# Design review of a nanobody against ClpS

The target was the ATP-dependent Clp protease adaptor ClpS from Saprospiraceae.

Target sequence: MSTFSFSSYESEEVLLDETTTIDQQELIVYNDDHNTFEWVINCFVDVLRHTQEQAEQLSYMIHFTGKASVKIGSYIMLKPFKEALTDKGLSVVIS

Starting nanobody, numbered sequentially along the chain: DVQLQASGGGSVQAGGSLRLSCVASQNISDMSALGWYRQVPGSQRERVALIYKSRIMYAGSVEGRFTISRDNAKNSIYLQMNNLKPEDSAVYYCRAERSRGYWGQGTQVTVSS

All structures and binding outcomes here came from computational prediction, not from measurement.

## CDR2 and the target's helical face

The first variant combined Leu50→Phe + Glu97→Ser. The binder's Leu50, in CDR2, had rested against target Phe37, Tyr60, His63 and Phe64, while Glu97, in CDR3, had touched target Thr36 and hydrogen-bonded to the Phe37 backbone. With both substitutions in place, binding was expected to drop far below that of the starting design. No reliable binding pose emerged. Crowding at position 50 or loss of the hydrogen bond could have been responsible.

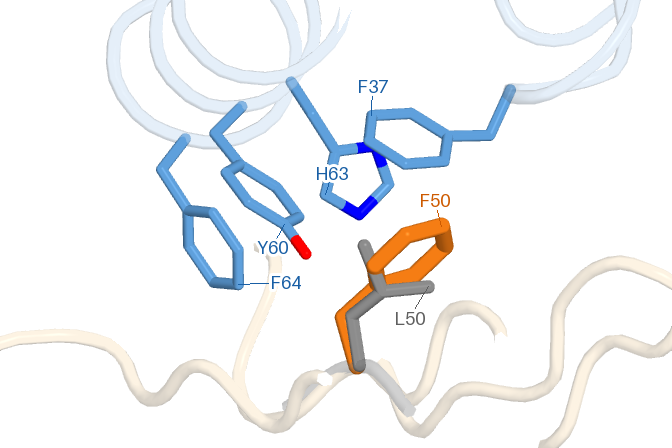
Leu50→Phe, with the old side chain gray, the new one orange, and target Phe37, Tyr60, His63 and Phe64 blue. Here and below, any dashes link polar atoms that lie close in one sampled model; the text counts only contacts that most of the models share.

Arg55→Lys + Ala59→Met changed CDR2 residues that had touched target Tyr60 and Phe64, respectively. When the pair was introduced into the starting design, predicted binding improved, making this the best design so far. Lys55 formed a salt bridge with target Glu56 and Met59 lay against Phe64, although binder Lys53 lost its salt bridge to target Glu38. The new charge pair or the larger nonpolar side chain may have helped, but neither was tested alone.

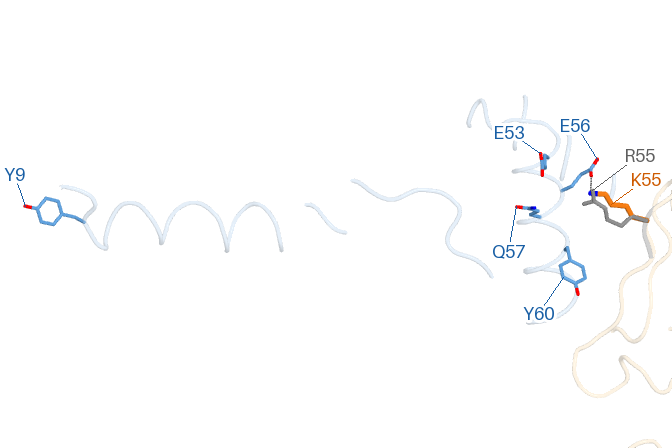
Arg55→Lys near target Glu56, Gln57 and Tyr60.

Leu50→Ser replaced a leucine that now contacted target Phe37, His63 and Phe64. With this substitution, predicted affinity fell far below that of the best design so far. Serine reached only Phe64, and binder Arg47 lost contact with target Asn31. A small polar side chain probably left the space among these rings poorly filled.

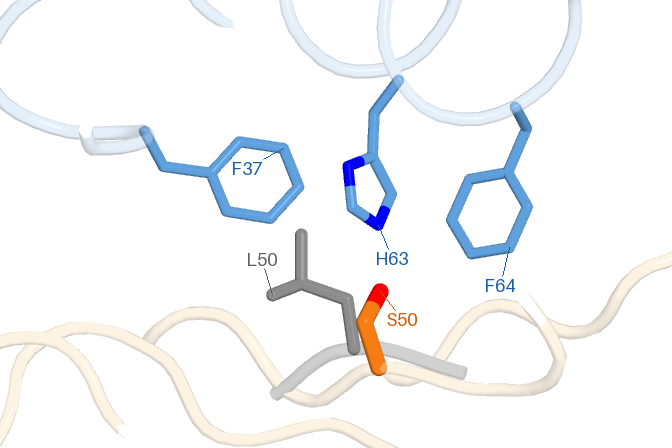
Leu50→Ser beside target Phe37, His63 and Phe64.

Leu50→Tyr put a large ring where leucine had met those same residues. The modelled complex weakened greatly as a result. Tyrosine touched only target His63, although binder Lys53 regained its bridge to Glu38. Together with serine, this suggested that the site needed a particular shape more than it needed bulk.

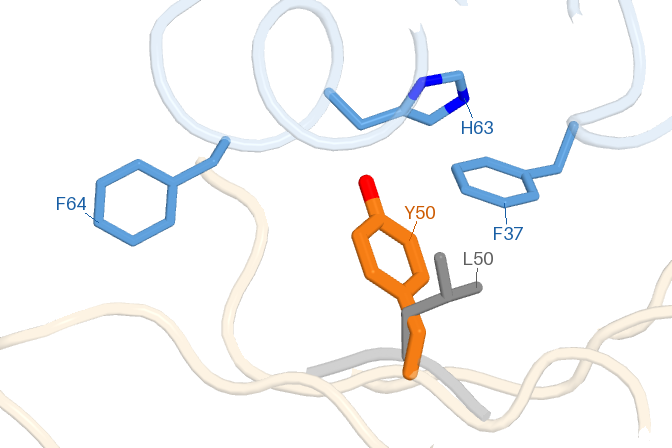
Leu50→Tyr beside target Phe37, His63 and Phe64.

Tyr52→Gly + Arg100→Glu altered a CDR2 tyrosine lying against target Phe37, Glu38, Ile41 and Glu56, and a CDR3 arginine that grazed target Thr36. The pair left the binder far less sticky in the prediction, and the binder could not be placed with confidence. Losing the well-packed ring seemed the likelier cause, though the charge reversal might have contributed.

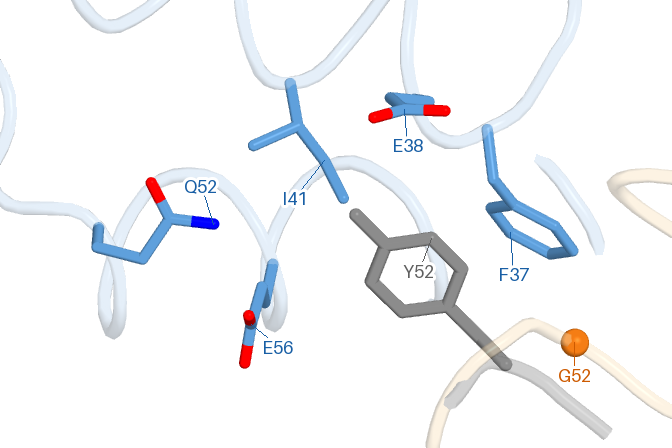
Tyr52→Gly with target Phe37, Glu38, Ile41 and Glu56.

Tyr52→Leu exchanged that same ring, between target Phe37, Glu38, Ile41 and Glu56, for a branched nonpolar side chain. For this variant, binding was expected to decrease sharply from the best design so far. There was no dependable pose to inspect, but hydrophobicity alone apparently could not replace tyrosine's flat ring and hydroxyl.

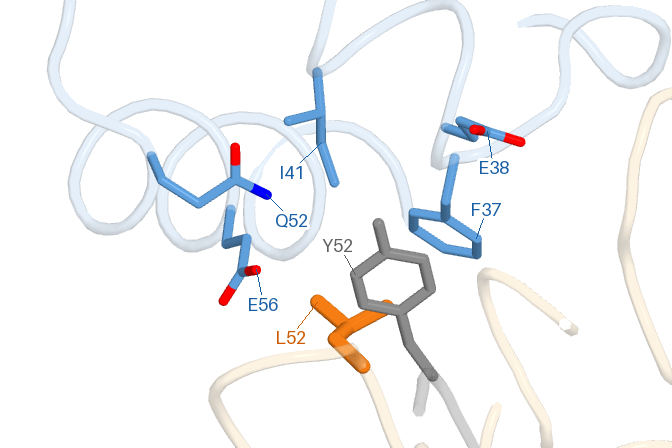
Tyr52→Leu with target Phe37, Glu38, Ile41 and Glu56.

## CDR1 and CDR2 around target Phe37, Tyr60 and Phe64

Met57→Arg changed a CDR2 residue lying across target Tyr60 and Phe64. When it was added, predicted binding improved, and Arg57 joined Lys55 and Met59 in the best design so far. Arginine kept the same partners, and the bridge from binder Lys53 to target Glu38 returned. A long, positively charged side chain may have suited both the aromatic rings and the acidic surface nearby.

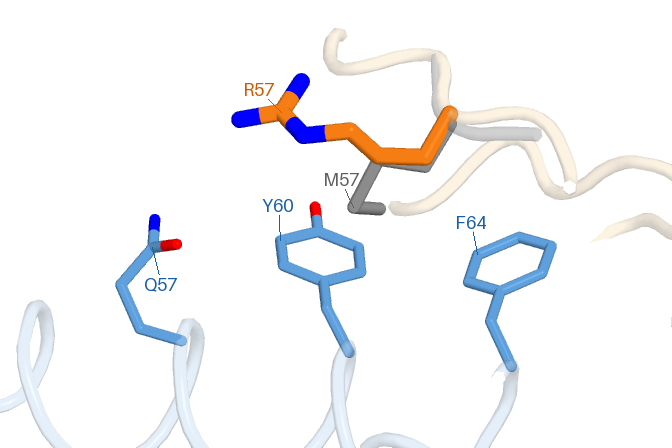
Met57→Arg next to target Gln57, Tyr60 and Phe64.

Ser32→Gly + Arg57→Ile replaced a CDR1 serine touching target Glu38 and the arginine on Tyr60 and Phe64. With these substitutions, computed affinity fell steeply. Ile57 still met both rings, but Gly32 made no lasting contact. Target Glu38 also lost its bridge to Lys53, which switched to Glu56, and a hydrogen bond it now had with binder Tyr52. New packing of binder Lys55 on target Tyr60 and Glu97 on Phe37 apparently did not compensate, and either substitution could have been to blame.

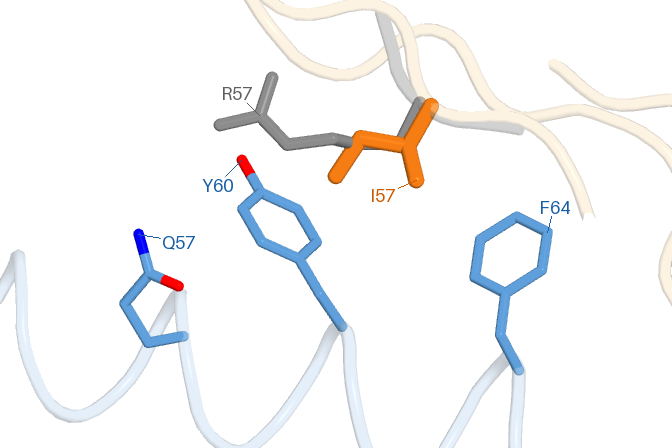
Arg57→Ile next to target Gln57, Tyr60 and Phe64.

Tyr52→Glu put an acid in place of the ring that touched target Phe37, Ile41 and Glu56 and hydrogen-bonded to Glu38. Owing to this substitution, the predicted complex became much weaker. No trustworthy pose was found. Glutamate plausibly gave up the ring's packing while being repelled by Glu38 and Glu56.

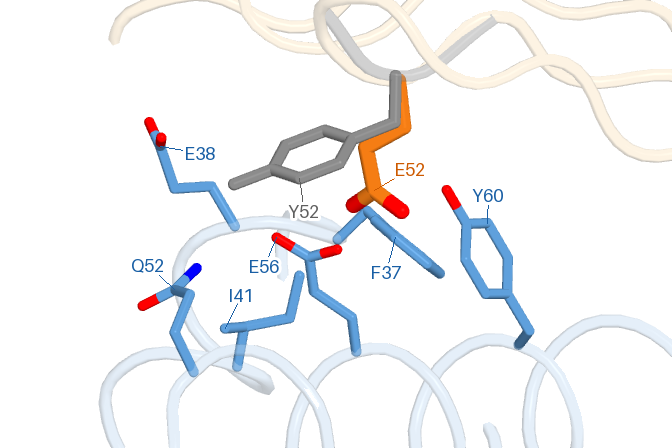
Tyr52→Glu, laid onto the earlier design's pose, with target Phe37, Glu38, Ile41 and Glu56.

Arg57→Leu made the side chain on target Tyr60 and Phe64 shorter and neutral. It rendered the modelled binder less sticky than the best design so far. Leucine retained both contacts, but binder Tyr52 lost its hydrogen bond to target Glu38. Nonpolar packing therefore seemed to be only part of arginine's contribution.

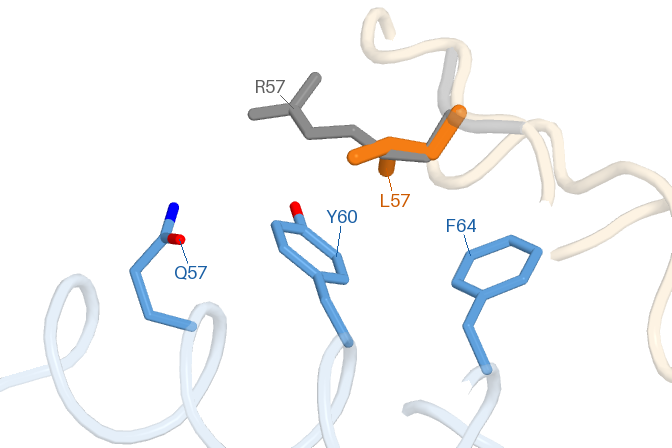
Arg57→Leu next to target Gln57, Tyr60 and Phe64.

Arg57→Lys kept a positive charge where arginine had met Tyr60 and Phe64. Binding of this variant was expected to stay about level with the best design so far, which retained Arg57. Lysine contacted the same rings, suggesting that length and charge mattered more than arginine's particular head group.

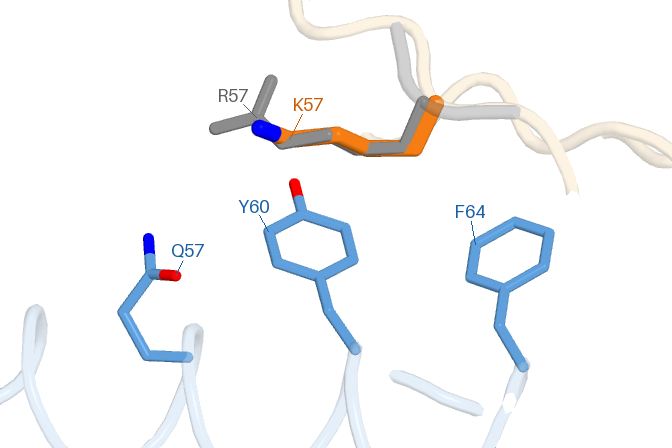
Arg57→Lys next to target Gln57, Tyr60 and Phe64.

Ala33→Gln enlarged a CDR1 residue that had only brushed target Phe37. When it was introduced, predicted binding weakened greatly. Both Gln33 and binder Glu97 now packed against Phe37, so the contacts did not explain the loss. A larger polar group may have been costly to accommodate beside that ring.

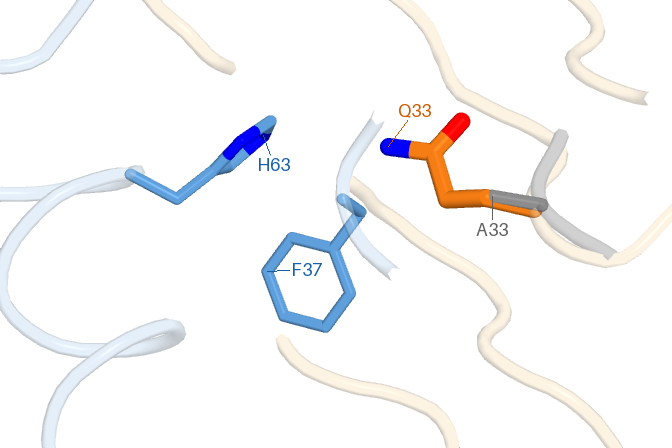
Ala33→Gln near target Phe37 and His63.

Arg57→Met + Met59→Phe restored the original residue against target Tyr60 and Phe64 and replaced the methionine touching Phe64. With the pair, predicted affinity fell a long way, and the binding pose became uncertain. Met57 had already proved less favorable than arginine, but had supported a defined pose, so the rigid ring at position 59 probably added to the damage.

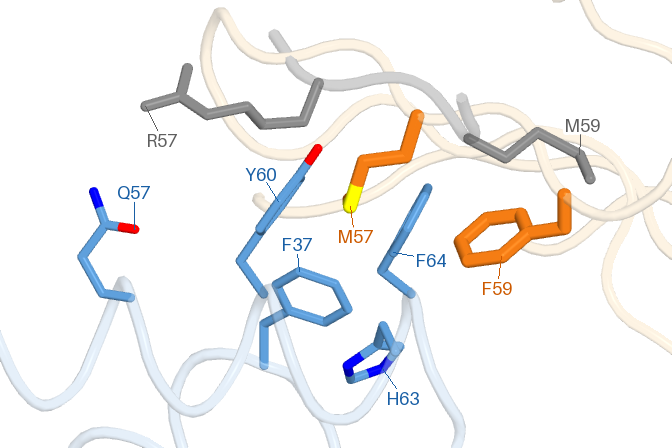
Arg57→Met + Met59→Phe with target Tyr60, His63 and Phe64.

## CDR3 at target Thr36 and the neighboring CDR2 contacts

Arg100→His changed a CDR3 residue in marginal contact with target Thr36. The modelled complex remained about as stable as before, and the substitution was not kept. Histidine likewise only skimmed Thr36, consistent with a position at the edge of the interface.

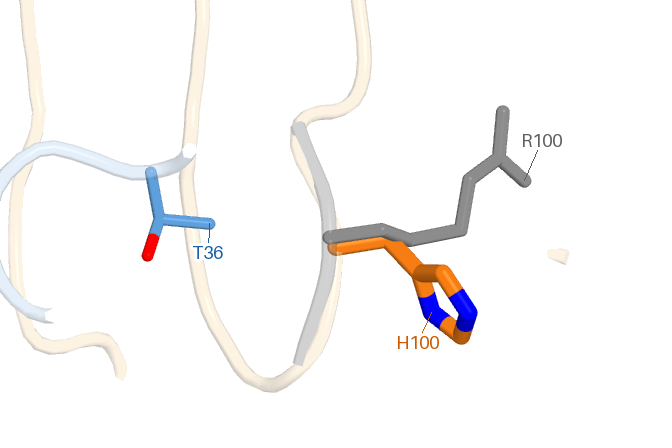
Arg100→His near target Thr36.

Ser99→Tyr enlarged the adjacent CDR3 residue, which also scarcely reached target Thr36. It made the binder neither noticeably more nor less sticky in the prediction, so Ser99 stayed. The tyrosine gained no real contact, presumably leaving its extra bulk outside the interface.

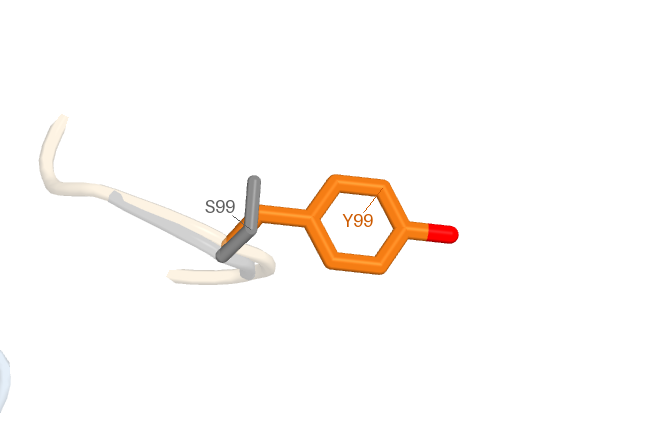
Ser99→Tyr, with no target residue close enough to be drawn.

Tyr52→Ala + Arg57→Val shortened two CDR2 side chains, the first contacting target Phe37, Glu38, Ile41 and Glu56, the second Tyr60 and Phe64. Once both were changed, binding was expected to decrease greatly from the best design so far. No convincing pose remained. Earlier variants suggested that both substitutions were costly, though their shares could not be separated.

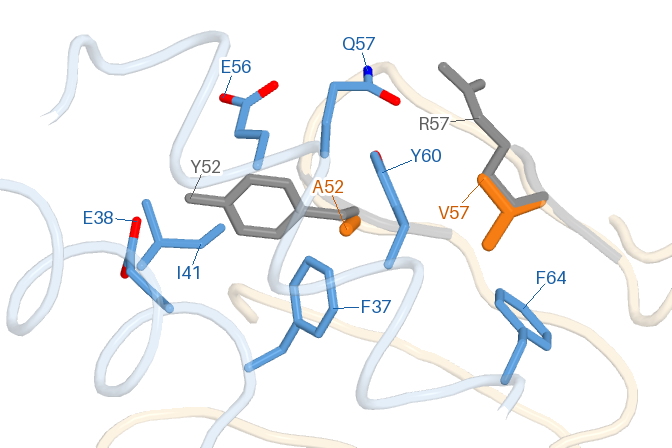
Tyr52→Ala + Arg57→Val, laid onto the earlier design's pose, with target Phe37, Glu38, Tyr60 and Phe64.

Glu97→Phe replaced the CDR3 glutamate that lay against target Thr36 and hydrogen-bonded to the Phe37 backbone. When it was introduced, predicted binding was severely weakened. The binder had no reliable placement. Phenylalanine's side chain cannot make that hydrogen bond, and its bulk may also have obstructed the approach.

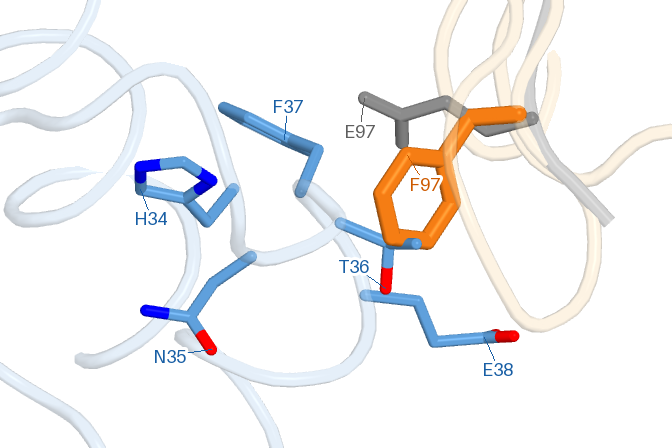
Glu97→Phe, laid onto the earlier design's pose, with target Asn35, Thr36, Phe37 and Glu38.

## The whole interface

The best design overall carried Arg55→Lys + Met57→Arg + Ala59→Met. It was predicted to bind far better than the starting nanobody, with a confidently modelled interface.

Final sequence: DVQLQASGGGSVQAGGSLRLSCVASQNISDMSALGWYRQVPGSQRERVALIYKSKIRYMGSVEGRFTISRDNAKNSIYLQMNNLKPEDSAVYYCRAERSRGYWGQGTQVTVSS

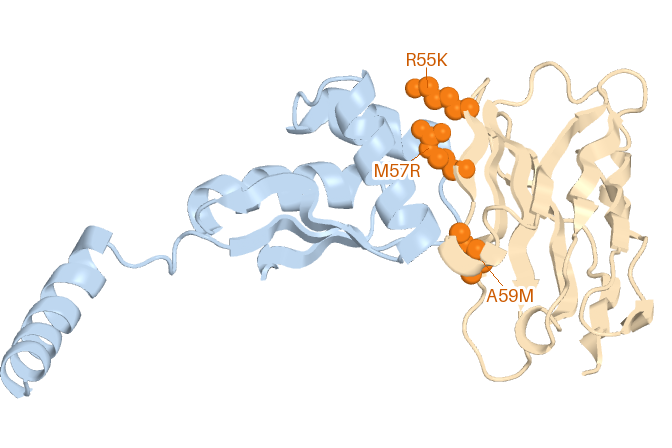
The final complex, with the target pale blue, the binder pale orange and the side chains that differ from the start as orange spheres.

The predictions favored a CDR2 fitted closely to the target's aromatic residues. Leucine suited binder position 50, among target Phe37, Tyr60, His63 and Phe64, and tyrosine suited position 52, combining broad packing with a hydrogen bond to Glu38. Position 57 did best with arginine or lysine over Tyr60 and Phe64. Binder Lys53 and Lys55 paired with target Glu38 and Glu56, and Met59 touched Phe64, although the gain from Lys55 and Met59 was seen only jointly.

Outside CDR2, the predictions favored a small alanine at binder position 33 and glutamate at 97, bonded to the target's Phe37 backbone. Binder Arg45, Arg47, Arg95 and Trp103 surrounded target Asp33, and binder Tyr37 met target His63, but these positions were never varied. Positions 99 and 100 each tolerated a single substitution without gain.

The predictions argued against shrinking Leu50 or making it aromatic, replacing Tyr52, putting a neutral aliphatic residue at 57, or adding bulk at 33 or 97.